A glutamine projecting from a helix, met by hydrogen bonds from the nanobody's framework and CDR2 alike, was the most distinctive residue of this site on the Naegleria acyl carrier protein. All structures and binding effects described here were predicted, not measured.

Target sequence: MLNRLARASRGIHHQISTPLIINQTRFYSNSPSYPKNVIEQKVIEILTKHDNIKTTPTGTSHLVKDLGLDSLDSAEIIHEVENEFVLEINDDVAFQLQSVPQIVEFVYKETHHH

Starting nanobody: EVQLVESGGGLVQPGGSLRLSCTTSTSLFDIDIMGWYRQAPGKQRELVASIWTSGITNYADSMKGRFTISRDNARNTVFLEMNNLTTEDTAVYYCNALLFPPGGPQGSYWGQGTQVTVSS

Computed backbone of the complex, before any changes:
């Protein structure tokens, strides 16, 4: 029985979930809904630990132009973002994630289901 | 499913300008990324520019600041303003729409293209 309790004397909100909704909710509800600044710091940490970084990553860094990454490096970064935030990113979308702000924007949207 | 219709291509002399338009069948607010790609004969398709619903833009380095992408949400239309055109800009230009709704499938939709020819 899925329930969310409202304040005691004002009312109680009850919700009943089906098994399919529970499975889908468990998968995406277990993904943290971080604010953009936290997502940014996690992305910067991923970049900082990458072997082929040429300069210190910032919240405005472009993966190729600023950090000197090639296409293999960029694919590895996107894979690490998938793992960190429990996301799937298809190739057409991944191609558009060329900078820290773009990665942050994508992750923010995908982890905020409301 | 998103339908895209490009327009504004044509013949232009070197140094000239064109504005391409792409009208979508759905609200631009429902499309996460709109993009322009081009394909010259014998070459692979390449990104020209893209714009996110948030306003973030991408431009290919080869455009050298000559192109500007913009959007008109009220008319569900995205524009590519192309200035100082050269013969190397001759190609078919394609509009693209990317959608990545939370918890849903990611989609990629293409228009049929509009020809741009830069010639003396």
């Amino acid at each position: 029985m899925l329930n969310r309790l409202a304040r005691a004397s004002r009312g109680i909100h009850h919700q009943i979930s089906t098994p399919l909704i529970i499975n889908q909710t468990r998968f995406y509800s277990n993904s943290p809904s971080y604010p953009k600044n936290v997502i940014e710091q996690k992305v910067i940490e991923i970049l900082t630990k990458h072997d082929n970084i040429k300069t210190t990553p910032t919240g405005t860094s472009h993966l190729v132009k600023d950090l000197g990454l090639d296409s293999l490096d960029s694919a590895e970064i996107i894979h690490e973002v998938e793992n960190e935030f429990v996301l799937e990113i298809n190739d057409d979308v991944a191609f558009q994630l060329q900078s820290v702000p773009q990665i942050v924007e994508f992750v923010y949207k995908e982890t905020h289901h409301h | 499913e998103v339908q895209l219709v490009e327009s504004g291509g044509g013949l232009v002399q070197p140094g000239g300008s064109l504005r391409l338009s792409c009208t979508t069948s759905t609200s631009l607010f429902d499309i996460d990324i709109m993009g322009w790609y081009r394909q010259a004969p014998g070459k692979q398709r390449e990104l020209v520019a893209s714009i996110w619903t948030s306003g973030i833009t991408n431009y290919a380095d080869s455009m050298k600041g000559r192109f500007t992408i913009s959007r008109d949400n009220a008319r569900n239309t995205v524009f590519l303003e192309m200035n100082n055109l050269t013969t190397e800009d001759t190609a078919v230009y394609y509009c693209n729409a990317l959608l990545f709704p939370p918890g849903g499938p990611q989609g990629s939709y293409w228009g049929q293209g509009t020809q741009v020819t830069v010639s003396s």

Numbering runs sequentially along each chain, without an antibody scheme. In the starting design, the first baseline, binder Tyr37, Ser50 and Asn58 hydrogen-bonded to that glutamine, target Gln96, while binder Ile33 and Trp52 packed against it. Binder Asp32 and Asp61 formed salt bridges with target Lys109 and Lys65, respectively. From CDR3, Phe100 lay against target Val93, Phe106, Lys109 and Glu110.

In the first variant, D32Y, N58S, Y59W and S108Y sharply reduced predicted binding. No reliable pose emerged. The substitutions removed the charge facing target Lys109, shortened the side chain bonded to target Gln96 and Gln102, and put a bulky ring beside target Asp92, any of which could have hurt.

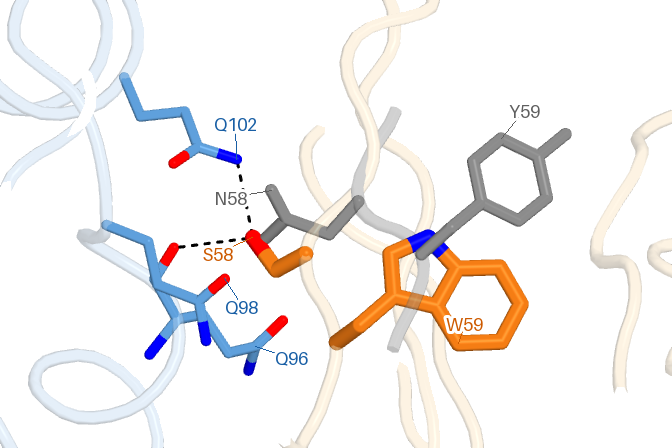
N58S and Y59W near target Gln96, Gln98 and Gln102, with old side chains gray, new ones orange and target residues blue. In every panel, a dashed line is a polar contact in that particular model; the text counts only contacts that most of the models share.

With D32Y, S50T, I56L and G103L, the binder ranked far below the baseline in predicted binding. It could not be placed with confidence. Tyrosine could not replace the salt bridge to target Lys109, and threonine's extra methyl may have crowded target Gln96.

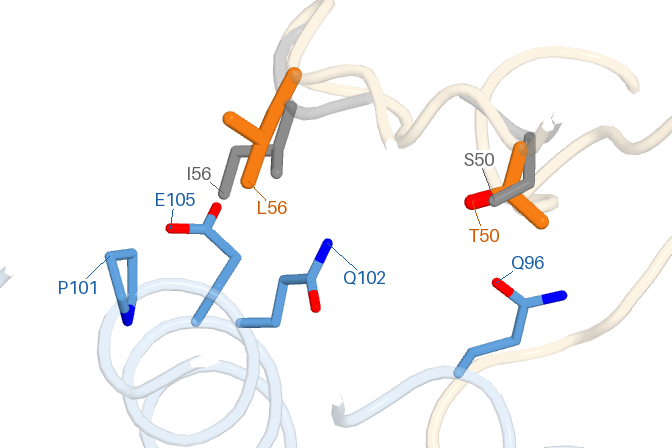
I56L and S50T laid onto the baseline pose, near target Gln96, Pro101, Gln102 and Glu105.

For D32L and L98N, binding was expected to fall steeply. The pose was uncertain, but the pair removed the acid facing target Lys109 and made the side chain resting on target Asp92 polar, plausibly costing both attraction and packing.

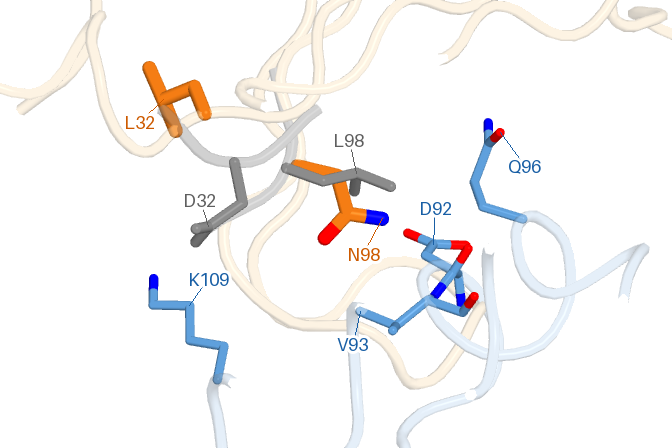
L98N and D32L laid onto the baseline pose, near target Asp92, Val93, Gln96 and Lys109.

Checked in silico, S50L, F100I and S108T looked like a large downgrade. No dependable complex resulted. Leucine lacked the hydroxyl that had bonded to target Gln96, and isoleucine probably covered target Val93 and Phe106 less well than a flat ring.

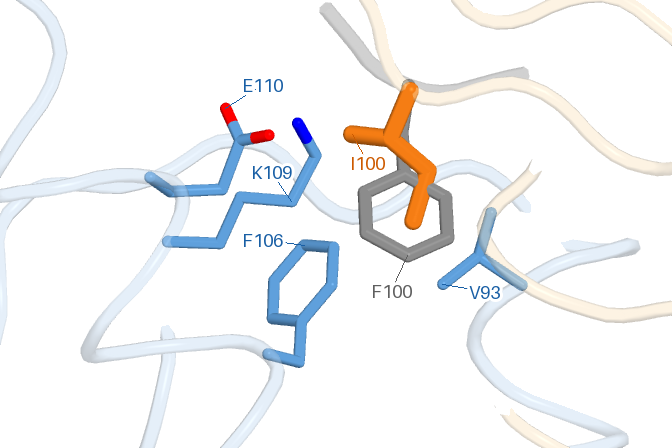
F100I beside target Val93, Phe106, Lys109 and Glu110.

Together, L98R, F100K and P102H greatly weakened modelled binding. The binder found no convincing pose. Although target Asp92 and Glu110 offered acidic partners, the new positive charges may have been poorly suited to the nonpolar patch beside target Lys109.

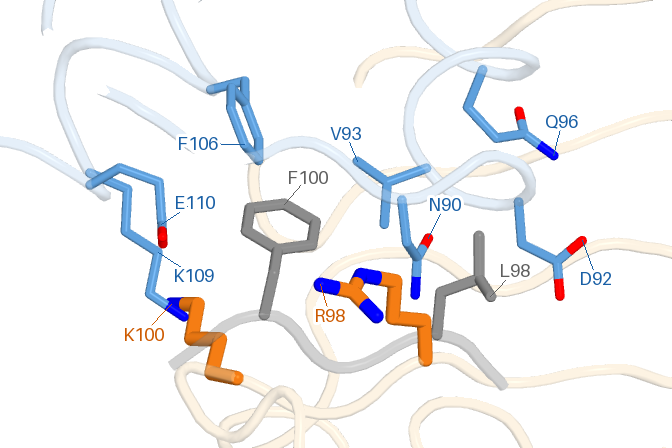
L98R and F100K laid onto the baseline pose, near target Asp92, Val93, Phe106 and Lys109.

With S50T, N58D, F100L and S108N, predicted binding fell far short of the baseline. Placement was again unreliable. Unlike asparagine, aspartate could not donate a side-chain hydrogen bond around target Gln96, and leucine kept the hydrophobicity of binder Phe100 without its aromatic face.

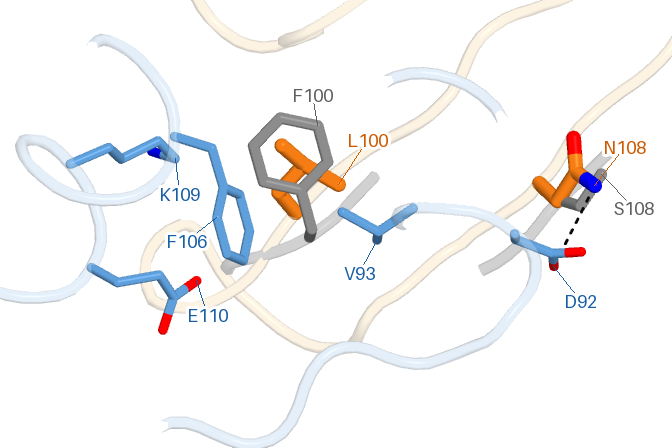
F100L and S108N near target Asp92, Val93, Phe106 and Lys109.

For S54N, F100S, P101A and Q106R, a large drop in binding was predicted. Without a trustworthy pose, the likely costs were the missing ring and the replacement of binder Gln106, which had bonded to the backbone of target Glu88 and Asn90.

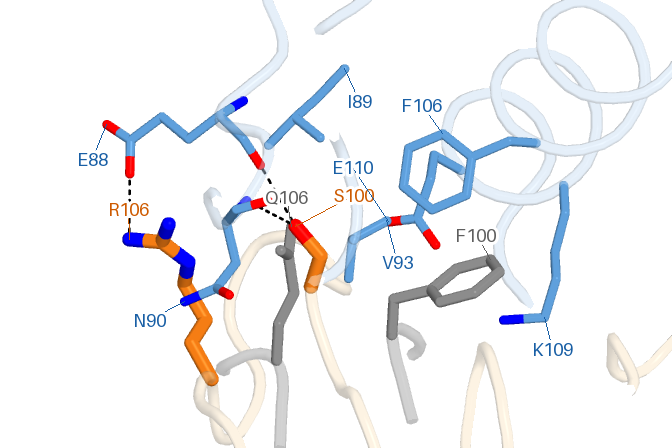
Q106R and F100S near target Glu88, Asn90, Val93 and Phe106.

In silico, D32E, S54T, L98V and P101S looked like a wash. Binder Glu32 kept the salt bridge to target Lys109, suggesting that charge mattered more than length, and the backbone of binder Ser101 bonded to target Glu110. Such gains may have been offset as binder Val98 withdrew from target Asp92 and binder Phe100 from target Val93. The starting design remained the baseline.

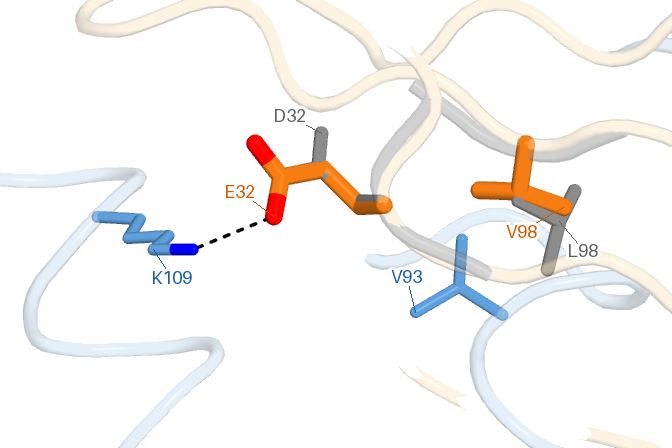
L98V and D32E near target Val93 and Lys109, with the old binder laid onto the new pose.

Introducing I33V, Y59S, P101G and G104R boosted predicted binding, and this variant became the baseline. Binder Val33 still packed against target Gln96, while the backbones of binder Gly101 and Gln106 gained hydrogen bonds to target Glu110 and Asn90, respectively. Trading rigid proline for glycine may have let CDR3 settle, despite binder Arg104 approaching the like charge of target Lys109, but no substitution was isolated.

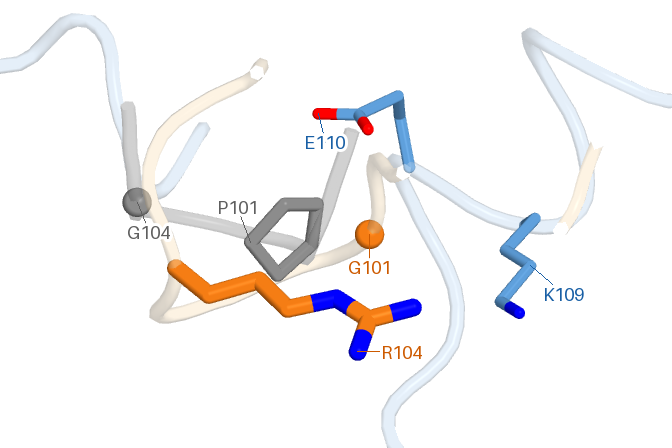
P101G and G104R beside target Lys109 and Glu110.

With W52Y, T57H and P102Y, the binder was predicted to rank far below the new baseline. Binder Trp52 had spanned target Gln96, Leu97, Gln102 and Glu105; the smaller tyrosine packed only on Gln102, though it bonded to the backbone of Gln96. New contacts from binder Tyr102 along target Lys109 to His113 apparently did not compensate.

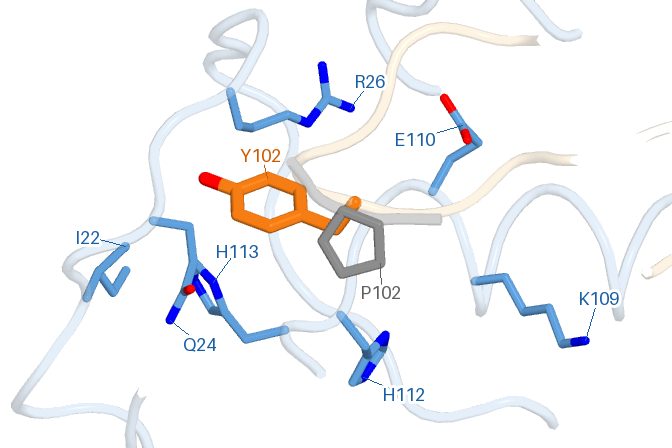
P102Y near target Lys109, Glu110, His112 and His113, with the old binder laid onto the new pose.

For F100E, G101M, G103L and P105V, binding was expected to fall sharply. No credible pose remained. Glutamate brought charge to the patch at target Val93 and Phe106, and replacing the glycines may have restricted the turn that reached target Glu110.

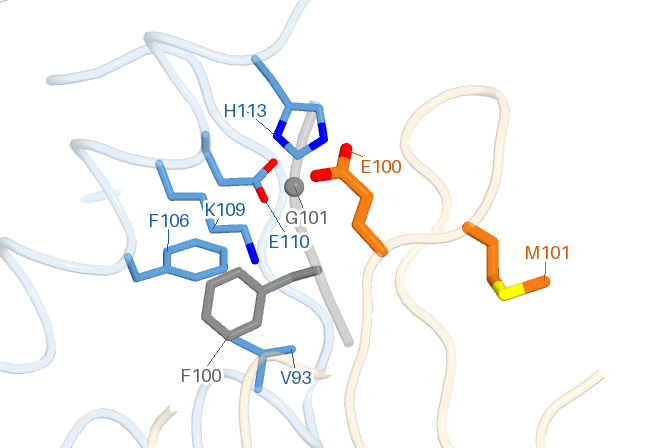
F100E and G101M near target Val93, Phe106, Lys109 and Glu110.

When modelled, G101D and S108F looked like a downgrade. Binder Asp101 lost the backbone bond to target Glu110, perhaps because the acids repelled each other. Binder Phe108 rested against target Asp92 but could not supply serine's hydrogen bond.

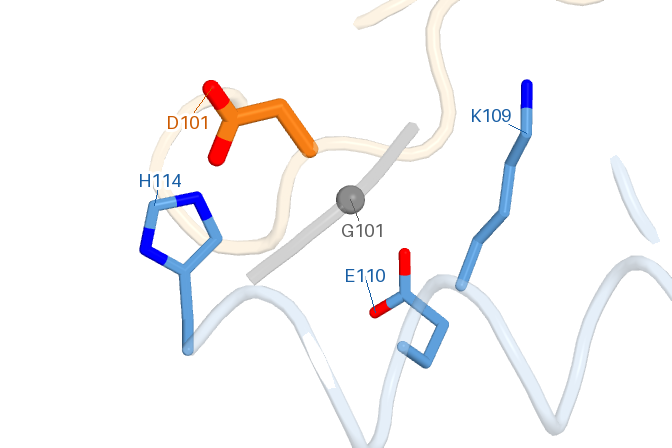
G101D beside target Lys109, Glu110 and His114.

The combination of L98M, P102T, R104I and P105L left predicted binding about the same and was not kept. Methionine preserved leucine's packing on target Asp92, Val93 and Gln96, while the other new residues made no lasting contact. The pose shifted and the salt bridge to target Lys65 disappeared, so the contacts did not readily explain the tie.

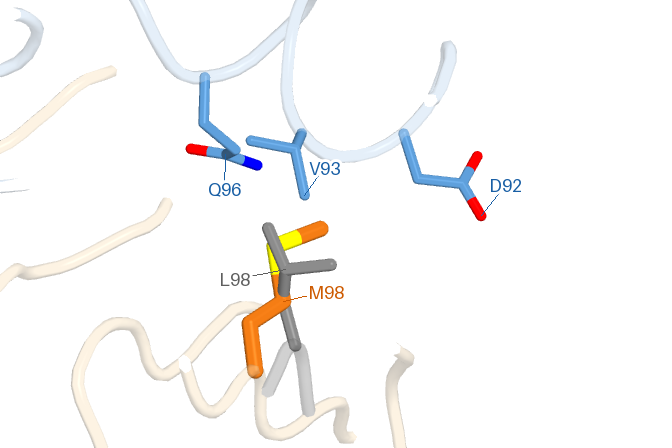
L98M beside target Asp92, Val93 and Gln96.

With S54Y, L98T and R104Y, computed binding ranked far below the baseline. Binder Tyr54 lost the hydrogen bond that serine had made to target Glu105. In a shifted pose, binder Thr98 bonded to target Gln96, but binder Ser50 and Asn58 no longer did, which was probably a poor exchange.

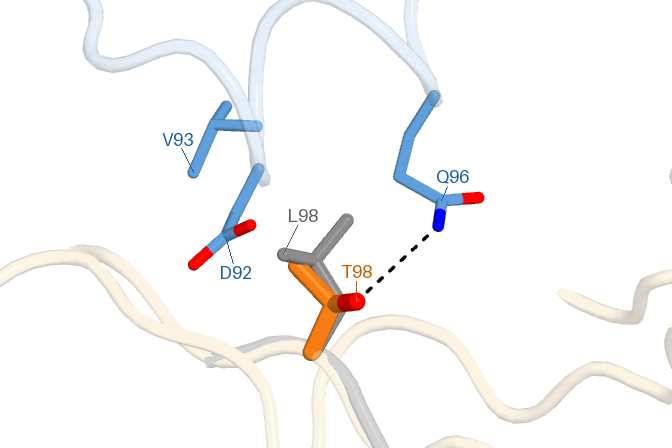
L98T near target Asp92, Val93 and Gln96, with the old binder laid onto the new pose.

For I56L and P102R, binding was expected to rise, and both entered the baseline. Leucine packed on target Pro101 and Gln102 as isoleucine had. Binder Arg102 kept the contact with target His113 and added a backbone bond to target Glu110. It sat near the positive target Lys109, but binder Arg104 no longer did. Either substitution could have supplied the gain.

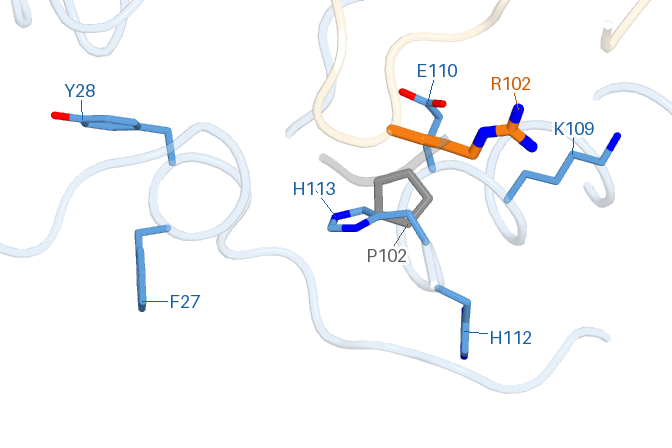
P102R near target Lys109, Glu110, His112 and His113.

Checked computationally, L56Y, F100S, R102K and P105R looked like a severe downgrade. Binder Ser100 reached target Val93 but not Phe106 or Lys109, and binder Trp52 and Ser54 lost their hold on target Glu105. A new salt bridge from binder Lys102 to target Glu88 seemingly could not make up for these losses.

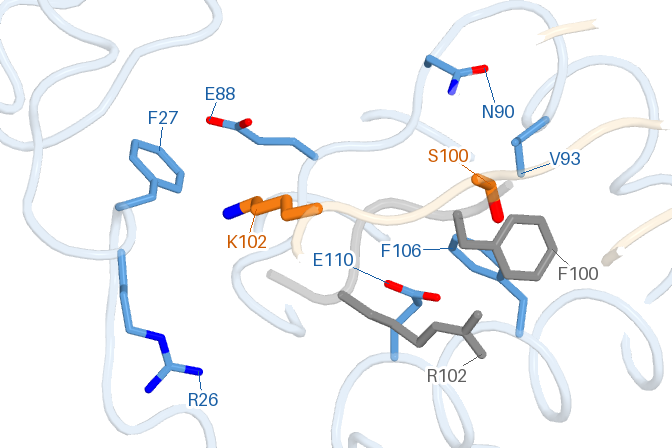
F100S and R102K near target Glu88, Val93, Phe106 and Glu110.

In this binder, V33I, T53S, L56I and R102P reduced predicted binding. All but T53S restored starting residues. Proline, which has no backbone NH, lost the bond to target Glu110, while binder Ile56 slipped off target Pro101 and binder Leu98 off target Gln96. Any of these losses might have contributed.

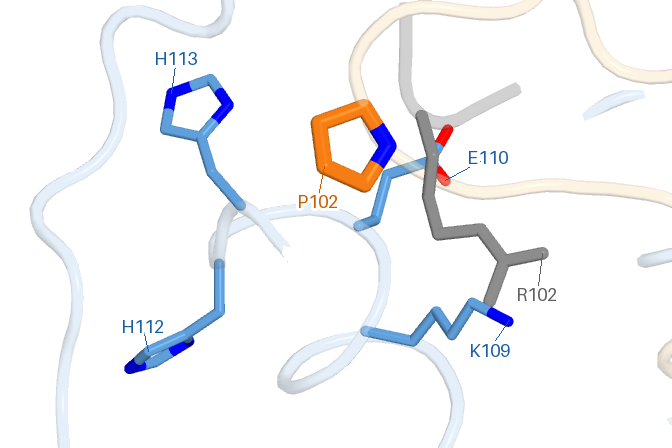
R102P beside target Lys109, Glu110, His112 and His113.

With D32T, S50Q and L56F, the binder fell far below the baseline in the predictions. Its placement was unresolved. Threonine removed the charge paired with target Lys109, and glutamine was probably too long for serine's place beside target Gln96.

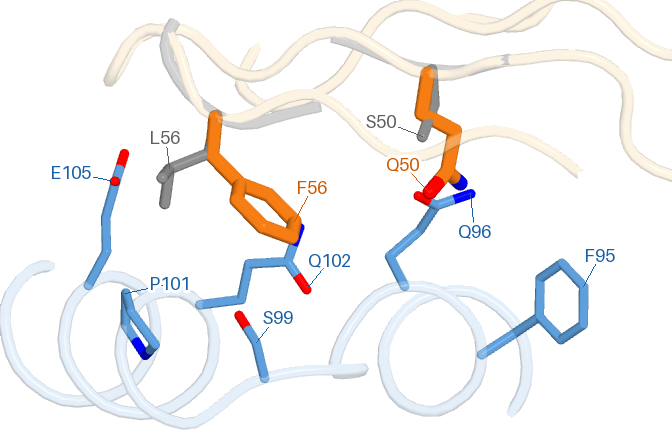
L56F and S50Q laid onto the baseline pose, near target Phe95, Gln96, Pro101 and Gln102.

For F29S, T57I and G107P, binding was predicted to rise, and all were kept. Binder Ile57 only grazed target Gln102, and the other two made no stable contact. Elsewhere, binder Arg104 gained hydrogen bonds to target Ser31 and the backbone of target Val86, and binder Gln106 bonded to target Glu110. Proline may have stiffened CDR3 in a useful shape, though its effect was not separated from the others.

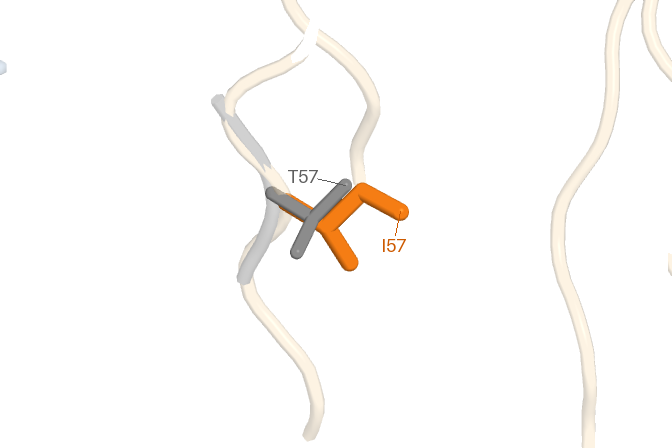
T57I, with no target residue close enough to be drawn.

That variant was the best overall and ranked far above the start in predicted binding, with a confidently modelled interface. It carried F29S, I33V, I56L, T57I, Y59S, P101G, P102R, G104R and G107P.

Final nanobody: EVQLVESGGGLVQPGGSLRLSCTTSTSLSDIDVMGWYRQAPGKQRELVASIWTSGLINSADSMKGRFTISRDNARNTVFLEMNNLTTEDTAVYYCNALLFGRGRPQPSYWGQGTQVTVSS

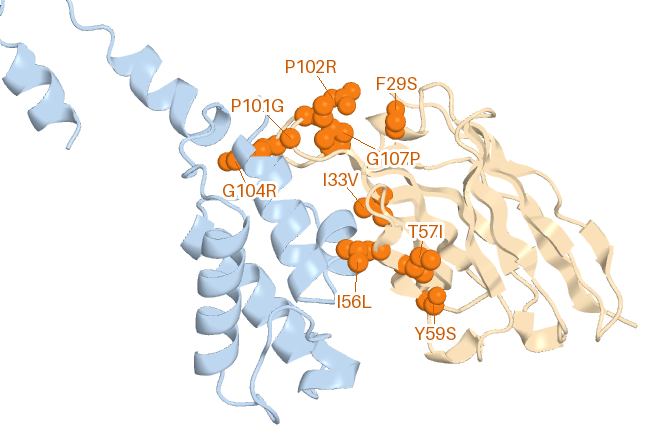
The final complex, with the target pale blue, the binder pale orange and side chains that differ from the start as orange spheres.

The predictions favored a binder that surrounded target Gln96 with hydrogen bonds from Tyr37, a small Ser50 and the amide of Asn58, backed by the broad ring of Trp52. They also favored an acid at binder position 32 for target Lys109, phenylalanine at 100 for target Val93 and Phe106, and a nonpolar side chain at 98. Small hydroxyl residues suited binder positions 54 and 108, facing target Glu105 and Asp92. The better designs kept this core and adjusted its surroundings, with binder Gly101 offering its backbone to target Glu110 and binder Gln106 holding the target backbone at Glu88 and Asn90.

Because substitutions always came in groups, these preferences remained inferences. Within that limit, the predictions argued against replacing binder Phe100, Trp52 or Asn58, enlarging Ser50, neutralizing Asp32, making position 98 polar, or putting bulky rings at 54 and 108.